# Nanobody substitutions against dihydroneopterin aldolase

Target, an archaeal dihydroneopterin aldolase: MKLNEIELKAKKYFFKDVTDRDRAIFEGAITLGAIFHQYVGTPIKNDLKILEALEKSIELTMSCQPYIEKVEAKIISSKLKSGEHSYDYSELKGENLVIKVVSKYGKVRVHSGIKYIPELDFPLMYIESIEE

Starting nanobody, numbered sequentially along its chain: QVQLQESGGGLVQPGGSLRLSCAASGYTSEYSLMNWVRQAPGEGREWVSGIIVKNDRIYYADSVKGRFTIARDNVKNTLYLLMDSLKSDDTAVYYCARIQFDPLTRDYYTYWGQGTQVTVSS

Backbone model:
Amino acid sequence: MKLNEIELKAKKYFFKDVTDRDRAIFEGAITLGAIFHQYVGTPIKNDLKILEALEKSIELTMSCQPYIEKVEAKIISSKLKSGEHSYDYSELKGENLVIKVVSKYGKVRVHSGIKYIPELDFPLMYIESIEE
Amino acid sequence: QVQLQESGGGLVQPGGSLRLSCAASGYTSEYSLMNWVRQAPGEGREWVSGIIVKNDRIYYADSVKGRFTIARDNVKNTLYLLMDSLKSDDTAVYYCARIQFDPLTRDYYTYWGQGTQVTVSS
């Protein structure tokens, strides 16, 4: 079943007053949640090649989704401690992620992301801007 | 199910060129990442290049930029890797890999070909 056919059938289950703006926000939020929950907890080493491979995996895999225009991912390596031996692994944590997502529905684009906020001590998921 | 079949590998001299092909059959989705991945003897798999089907955005590993070109033919459902300026370091088994997003289940399915050997030697 093609996306247009799925969308046509699914759209009647959305509240009648849902706008393209609402839908663009919704689709972006689903992707932020998916990134966080699929990747947080992943065993990693503080090795540039391993970190770059993981960034690329997030970007390319999540950019395939129908309402996602672009994903950018950076892993903050300065918060990872180097191990003394080859078996010293860290787990990827929300605080290590800097994520930017652009979602689009109709003509509306939403820029959203994940970023550690020092004042909150928290990896916040948030809306950065909306283009109508 | 998607089946992937690579072809076009072989023996080539340094500086030479090859074109790899990967024919896909079965139920393919436009929400796919099509990839070339290689594995040299005694090493892990190394991602080489990828293309996002829905918008034809193309990506390369730094080690192959400027020398390799990924392309696809949507009529033939075939992925290509055009390899120029080949080096001994490019010797590997080259795999076609497809990661497919199903918008109904919101799940990913990964399919691999059998691989084709590329050997660069004098």

All structures and binding changes here are computed predictions, unconfirmed by measurement.

## Design 1

D107, in the binder's CDR3, has no steady contact with the target. Is the D107R variant better, worse or the same as its parent, the starting nanobody?

Prediction: Worse. The variant cannot be placed reliably on the target, and the contacts do not explain why. The parent stays.

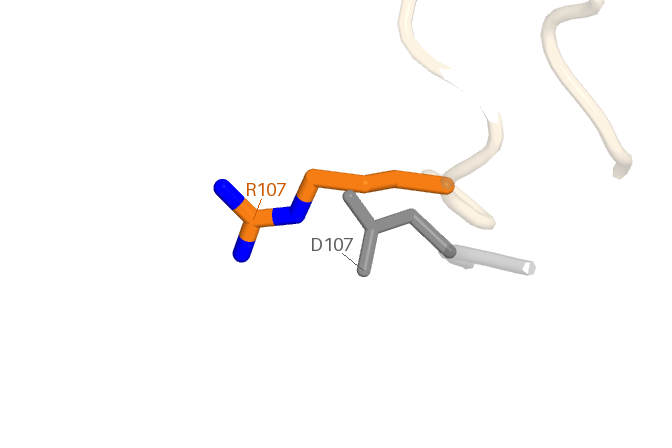
D107R overlaid on the parent's pose, with the old side chain gray, the new one orange and no target residue (blue in other close-ups) near enough to draw. The close-ups each come from a single predicted structure, whose polar contacts are dashed; some don't hold up in repeat predictions, and the text doesn't count them.

## Design 2

The binder's F101, in CDR3, rests against target Q65 and P66. What does F101I do to predicted binding strength?

Prediction: It increases, and this design becomes the parent. I101 touches target C64 and Q65. Binder R106 gains a backbone hydrogen bond to target Q65 and contact with P66. Binder Y108 reaches target Q38 but loses its hydrogen bonds to T61 and Q65. The smaller, still hydrophobic side chain may let CDR3 settle more favorably.

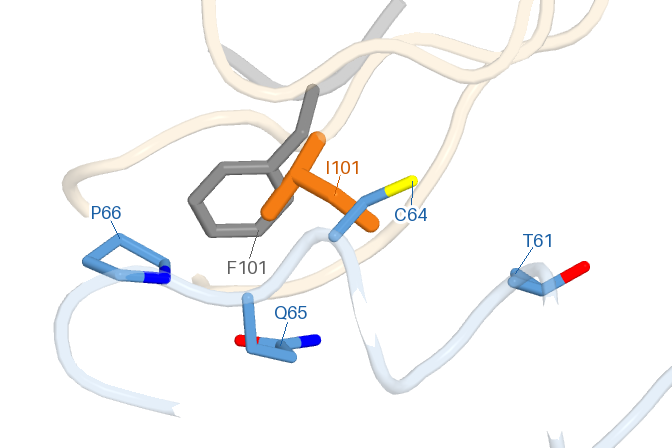
F101I with target T61, C64, Q65 and P66.

## Design 3

Binder E30, in CDR1, has no steady target contact. R106, in CDR3, forms a salt bridge with target E27, touches I30 and P66, and hydrogen-bonds to Q65 through its own backbone. How does E30L+R106W affect recognition?

Prediction: Recognition suffers greatly, and no dependable pose emerges. Losing the salt bridge is a plausible cause, but neither substitution is tested alone.

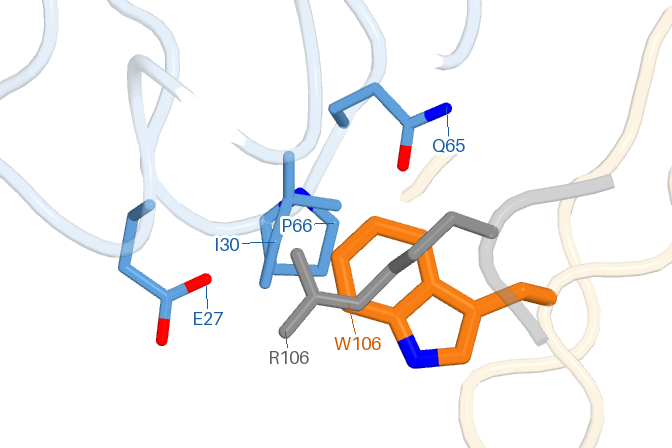
R106W with target E27, I30, Q65 and P66.

## Design 4

Binder Y59, in CDR2, lies against target L60, while binder R106 pairs with target E27. Does Y59F+R106G affect binding?

Prediction: It seems to: binding weakens sharply, leaving the binder's placement uncertain. Glycine removes the charge and may loosen CDR3, though its effect cannot be separated from that of losing the tyrosine hydroxyl.

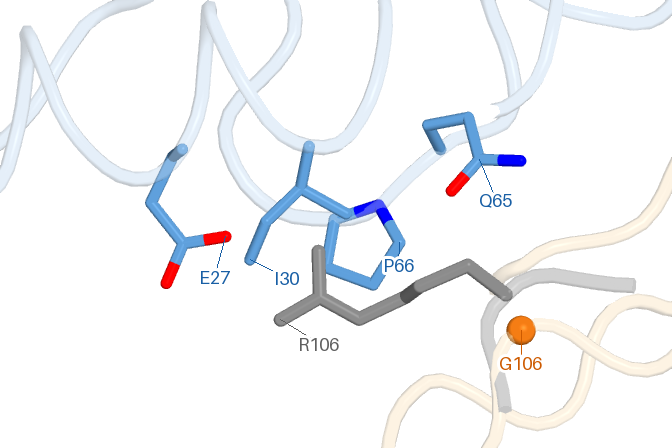
R106G overlaid on the parent's pose, with target E27, I30, Q65 and P66.

## Design 5

The binder's I52, in CDR2, touches target C64. Is I52R better, worse or the same as the parent?

Prediction: Far worse, with no reliable bound arrangement. A long, charged arginine probably fits poorly where a compact hydrophobic residue meets the target helix.

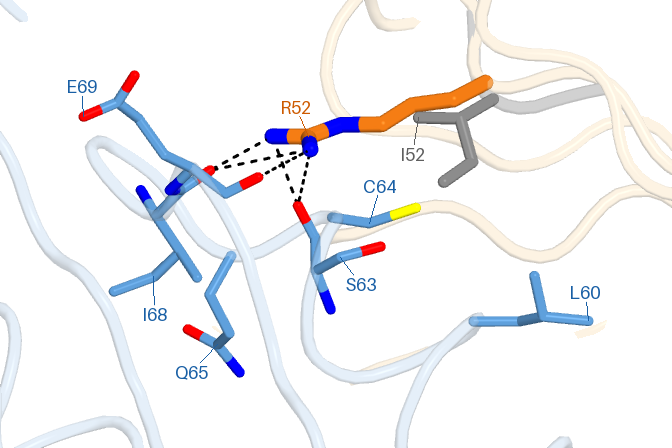
I52R with target L60, S63, C64, Q65, I68 and E69.

## Design 6

Binder K54, in CDR2, hydrogen-bonds to the backbone of target S63, Q65 and I68 and leans on C64. What is the impact of K54L on predicted binding strength?

Prediction: It decreases steeply, and the pose becomes uncertain. Lysine's ammonium group suits the backbone carbonyls exposed where a helix ends. Leucine cannot donate those hydrogen bonds, which likely explains the loss.

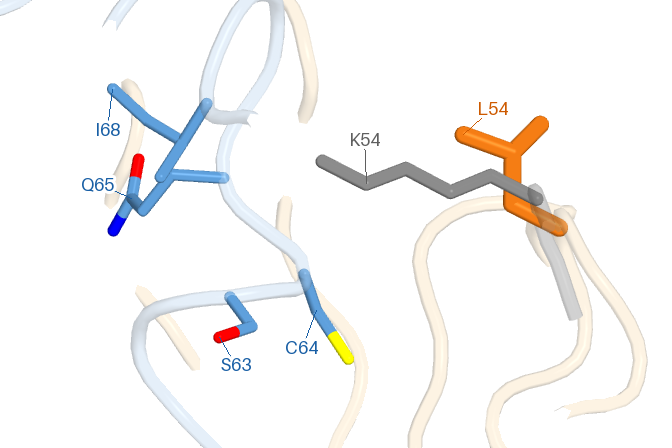
K54L with target S63, C64, Q65 and I68.

## Design 7

Binder R106 engages target E27, I30, Q65 and P66. What does R106K do to recognition?

Prediction: Recognition suffers. K106 keeps the salt bridge to target E27 and the contact with I30, but loses P66 and the hydrogen bond to Q65. Binder L33 newly touches target C64. Charge alone appears insufficient, so arginine's reach and flat tip may matter too.

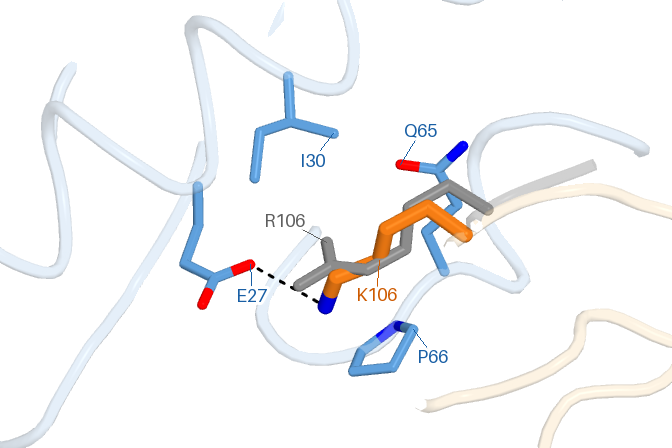
R106K with target E27, I30, Q65 and P66.

## Design 8

Binder Y27, in CDR1, hydrogen-bonds to the backbone of target M1, and binder I101 sits against target C64 and Q65. Does Y27F+I101T change binding?

Prediction: Apparently so: binding weakens. F27 has no steady target contact, and T101 keeps only Q65. Either the missing tyrosine hydroxyl or the smaller, more polar threonine could be responsible, or both.

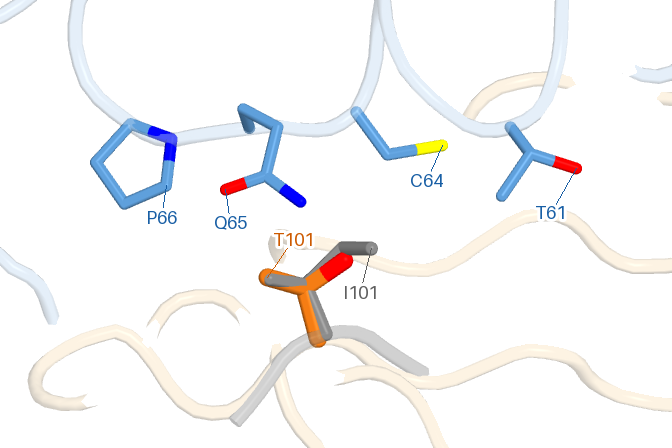
I101T with target T61, C64, Q65 and P66.

## Design 9

Binder Y59 rests on target L60. Does Y59L bind better than the parent, worse or the same?

Prediction: Worse. L59 still touches target L60, so the contacts alone do not explain the result. A broad aromatic ring may cover this helical surface better than leucine does.

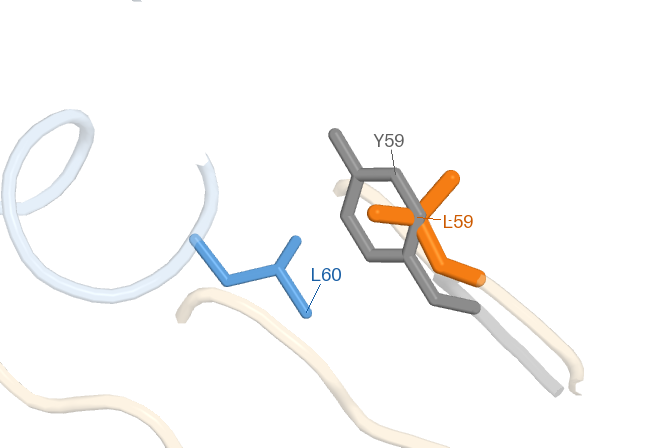
Y59L with target L60.

## Design 10

Binder R106 pairs with target E27 and also contacts I30, Q65 and P66. How does R106I alter predicted binding strength?

Prediction: It falls greatly, and no trustworthy pose is found. Isoleucine cannot form a salt bridge. Since lysine costs less here, positive charge near target E27 seems important.

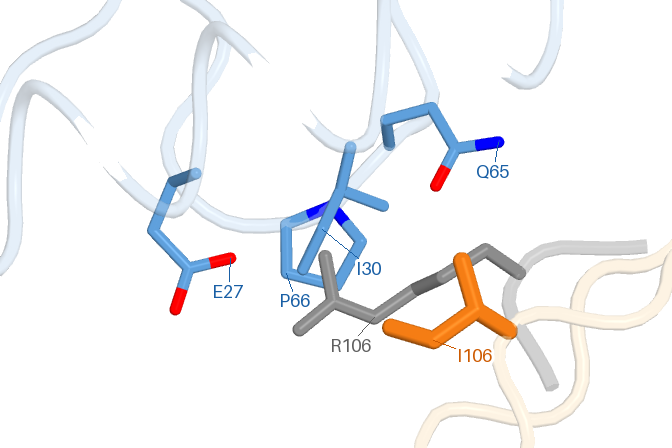
R106I with target E27, I30, Q65 and P66.

## Design 11

The binder's Y31, in CDR1, nestles against target L3, C64 and P66. What effect does Y31R have on recognition?

Prediction: Recognition suffers badly, and the binder has no clear placement. This largely nonpolar patch probably suits an aromatic ring better than a flexible, charged side chain.

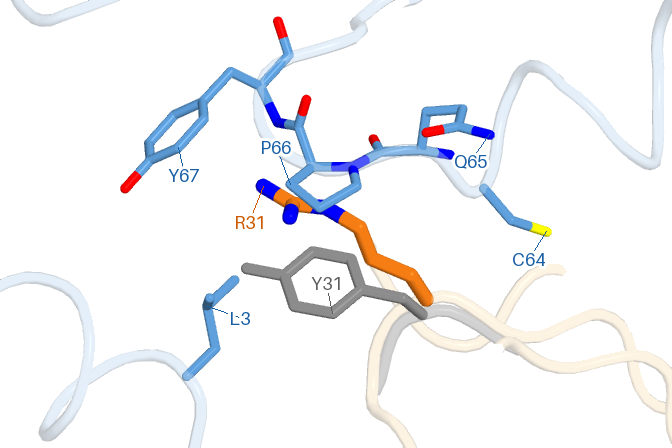
Y31R overlaid on the parent's pose, with target L3, C64, Q65, P66 and Y67.

## Design 12

In the parent, Y31 covers target L3, C64 and P66. Does Y31W affect binding?

Prediction: It doesn't appear to, so the parent stays. W31 keeps target L3 and P66 but loses C64. Binder D107 gains packing against target Q38, while binder L104 leaves target I6. A larger ring seems tolerated without net benefit.

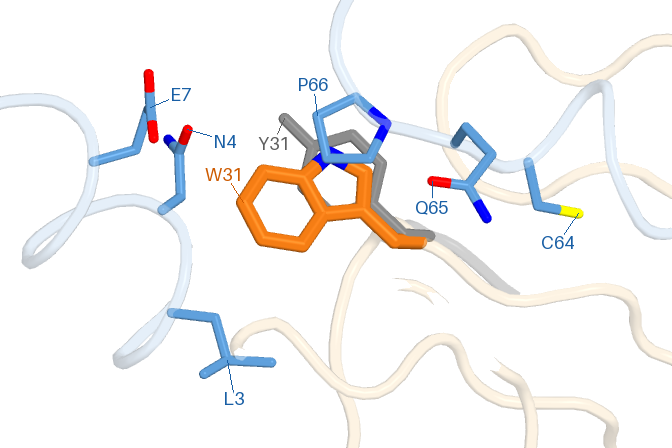
Y31W with target L3, N4, E7, C64, Q65 and P66.

## Design 13

In the binder's CDR3, I99 only grazes target T61, while I101 meets target C64 and Q65. Is I99M+I101T better, worse or the same as the parent?

Prediction: Far worse, without a credible pose. Both designs containing I101T lose ground, which suggests that position 101 prefers a hydrophobic residue, but neither isolates that substitution.

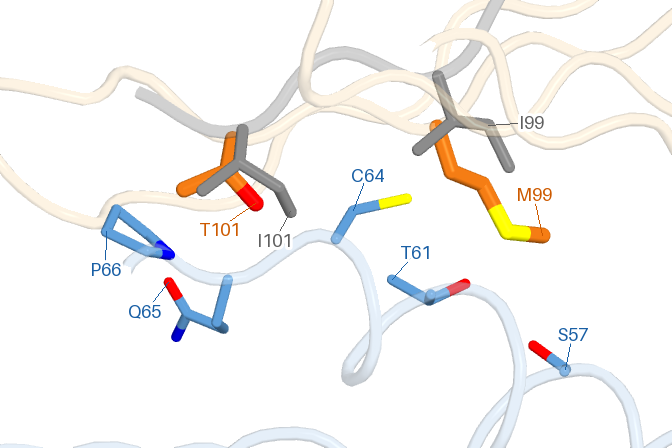
I99M+I101T with target S57, T61, C64, Q65 and P66.

## Design 14

Binder K54 touches target C64 and bonds to the backbone of S63, Q65 and I68. What does K54M do to predicted binding strength?

Prediction: It decreases sharply, and the complex is poorly defined. Methionine resembles lysine's flexible stem but lacks its charged tip, pointing to that tip as the important feature.

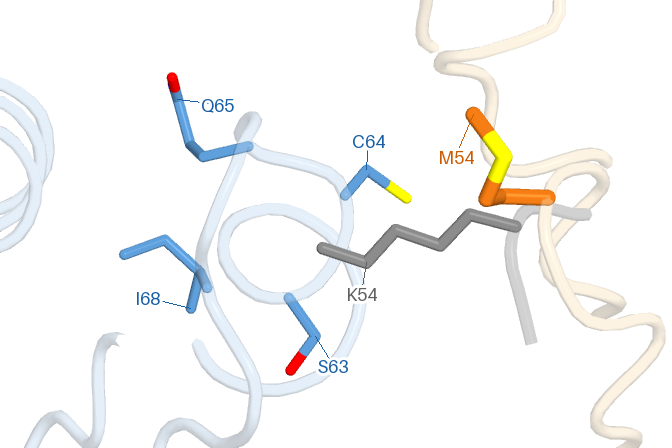
K54M with target S63, C64, Q65 and I68.

## Design 15

The parent's K54 donates hydrogen bonds to the target backbone at S63, Q65 and I68. How does K54Y influence recognition?

Prediction: Recognition suffers severely, with no convincing pose. Tyrosine can donate a hydrogen bond, but a neutral hydroxyl on a bulky ring seems a poor replacement for an ammonium group.

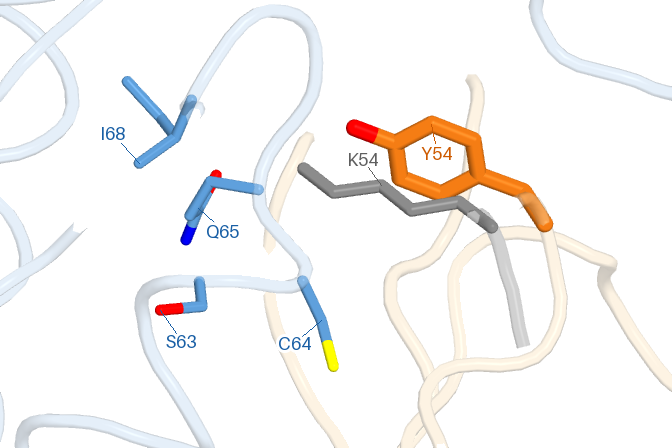
K54Y with target S63, C64, Q65 and I68.

## Design 16

In the current parent's CDR3, D107 hydrogen-bonds to target Q38, and Y108 lies against target Q38, T61 and M62. Does D107R+Y108F affect binding?

Prediction: It seems to: binding improves, and both substitutions join F101I in the parent. R107 rests against target Q38. F108 keeps the tyrosine's contacts, adds target Y39 and hydrogen-bonds to Q38 through its own backbone. Binder L104 loses contact with target I6.

Removing the hydroxyl may let the ring fit better between these helices. D107R alone is unfavorable in design 1, but that parent differs, so neither substitution can take sole credit.

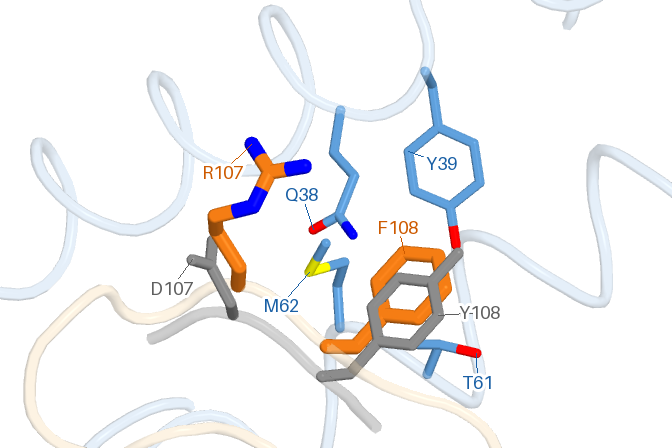
D107R+Y108F with target Q38, Y39, T61 and M62.

## Design 17

Binder Y31 now contacts target L3, C64, Q65 and P66. Is Y31F better, worse or the same as this parent?

Prediction: Better, and the substitution is kept. F31 touches target K2, L3, I6 and P66. Binder T28 and E30 gain backbone-to-backbone hydrogen bonds with target M1, which binder S29 also touches. Without its hydroxyl, the ring may shift toward the target's N-terminus and draw CDR1 along.

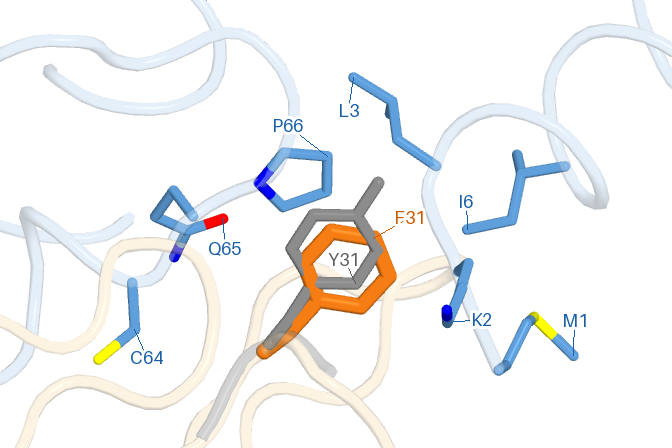
Y31F with target M1, K2, L3, I6, C64, Q65 and P66.

## What the predictions favor

The best design carries Y31F+F101I+D107R+Y108F. It is predicted to bind far better than the starting nanobody, with a confidently modelled interface.

Final sequence: QVQLQESGGGLVQPGGSLRLSCAASGYTSEFSLMNWVRQAPGEGREWVSGIIVKNDRIYYADSVKGRFTIARDNVKNTLYLLMDSLKSDDTAVYYCARIQIDPLTRRFYTYWGQGTQVTVSS

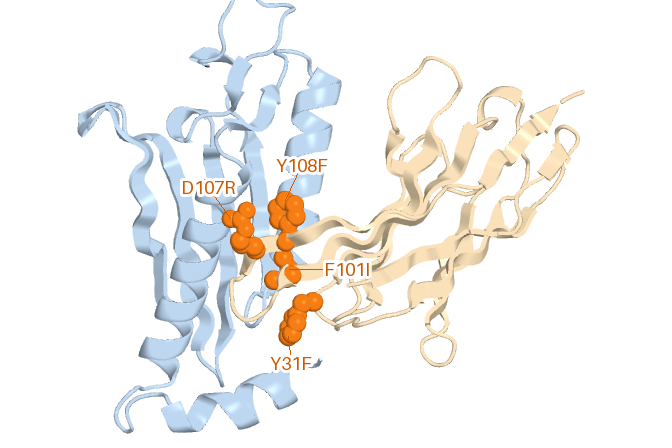
The whole final complex, with the target pale blue, the binder pale orange and the side chains that differ from the start as orange spheres.

The modelled interface centers on the target's L60–I68 stretch, where a helix ends in a loop, with support from E27, I30, Q38, Y39 and the N-terminus. The predictions favor two specific positive side chains on the binder: K54 for the exposed target backbone, and R106 for target E27 and the nearby I30 and P66.

Around these, they favor well-fitting hydrophobic or aromatic binder residues: F31 against target L3, I6 and P66, I52 and I101 against target C64, and Y59 against target L60. Binder R107 and F108 are favored as a pair beside target Q38, with the ring reaching Y39, T61 and M62.

The predictions argue against arginine at binder positions 31 and 52, leucine at 59, neutral replacements for K54, and replacing R106, even with lysine.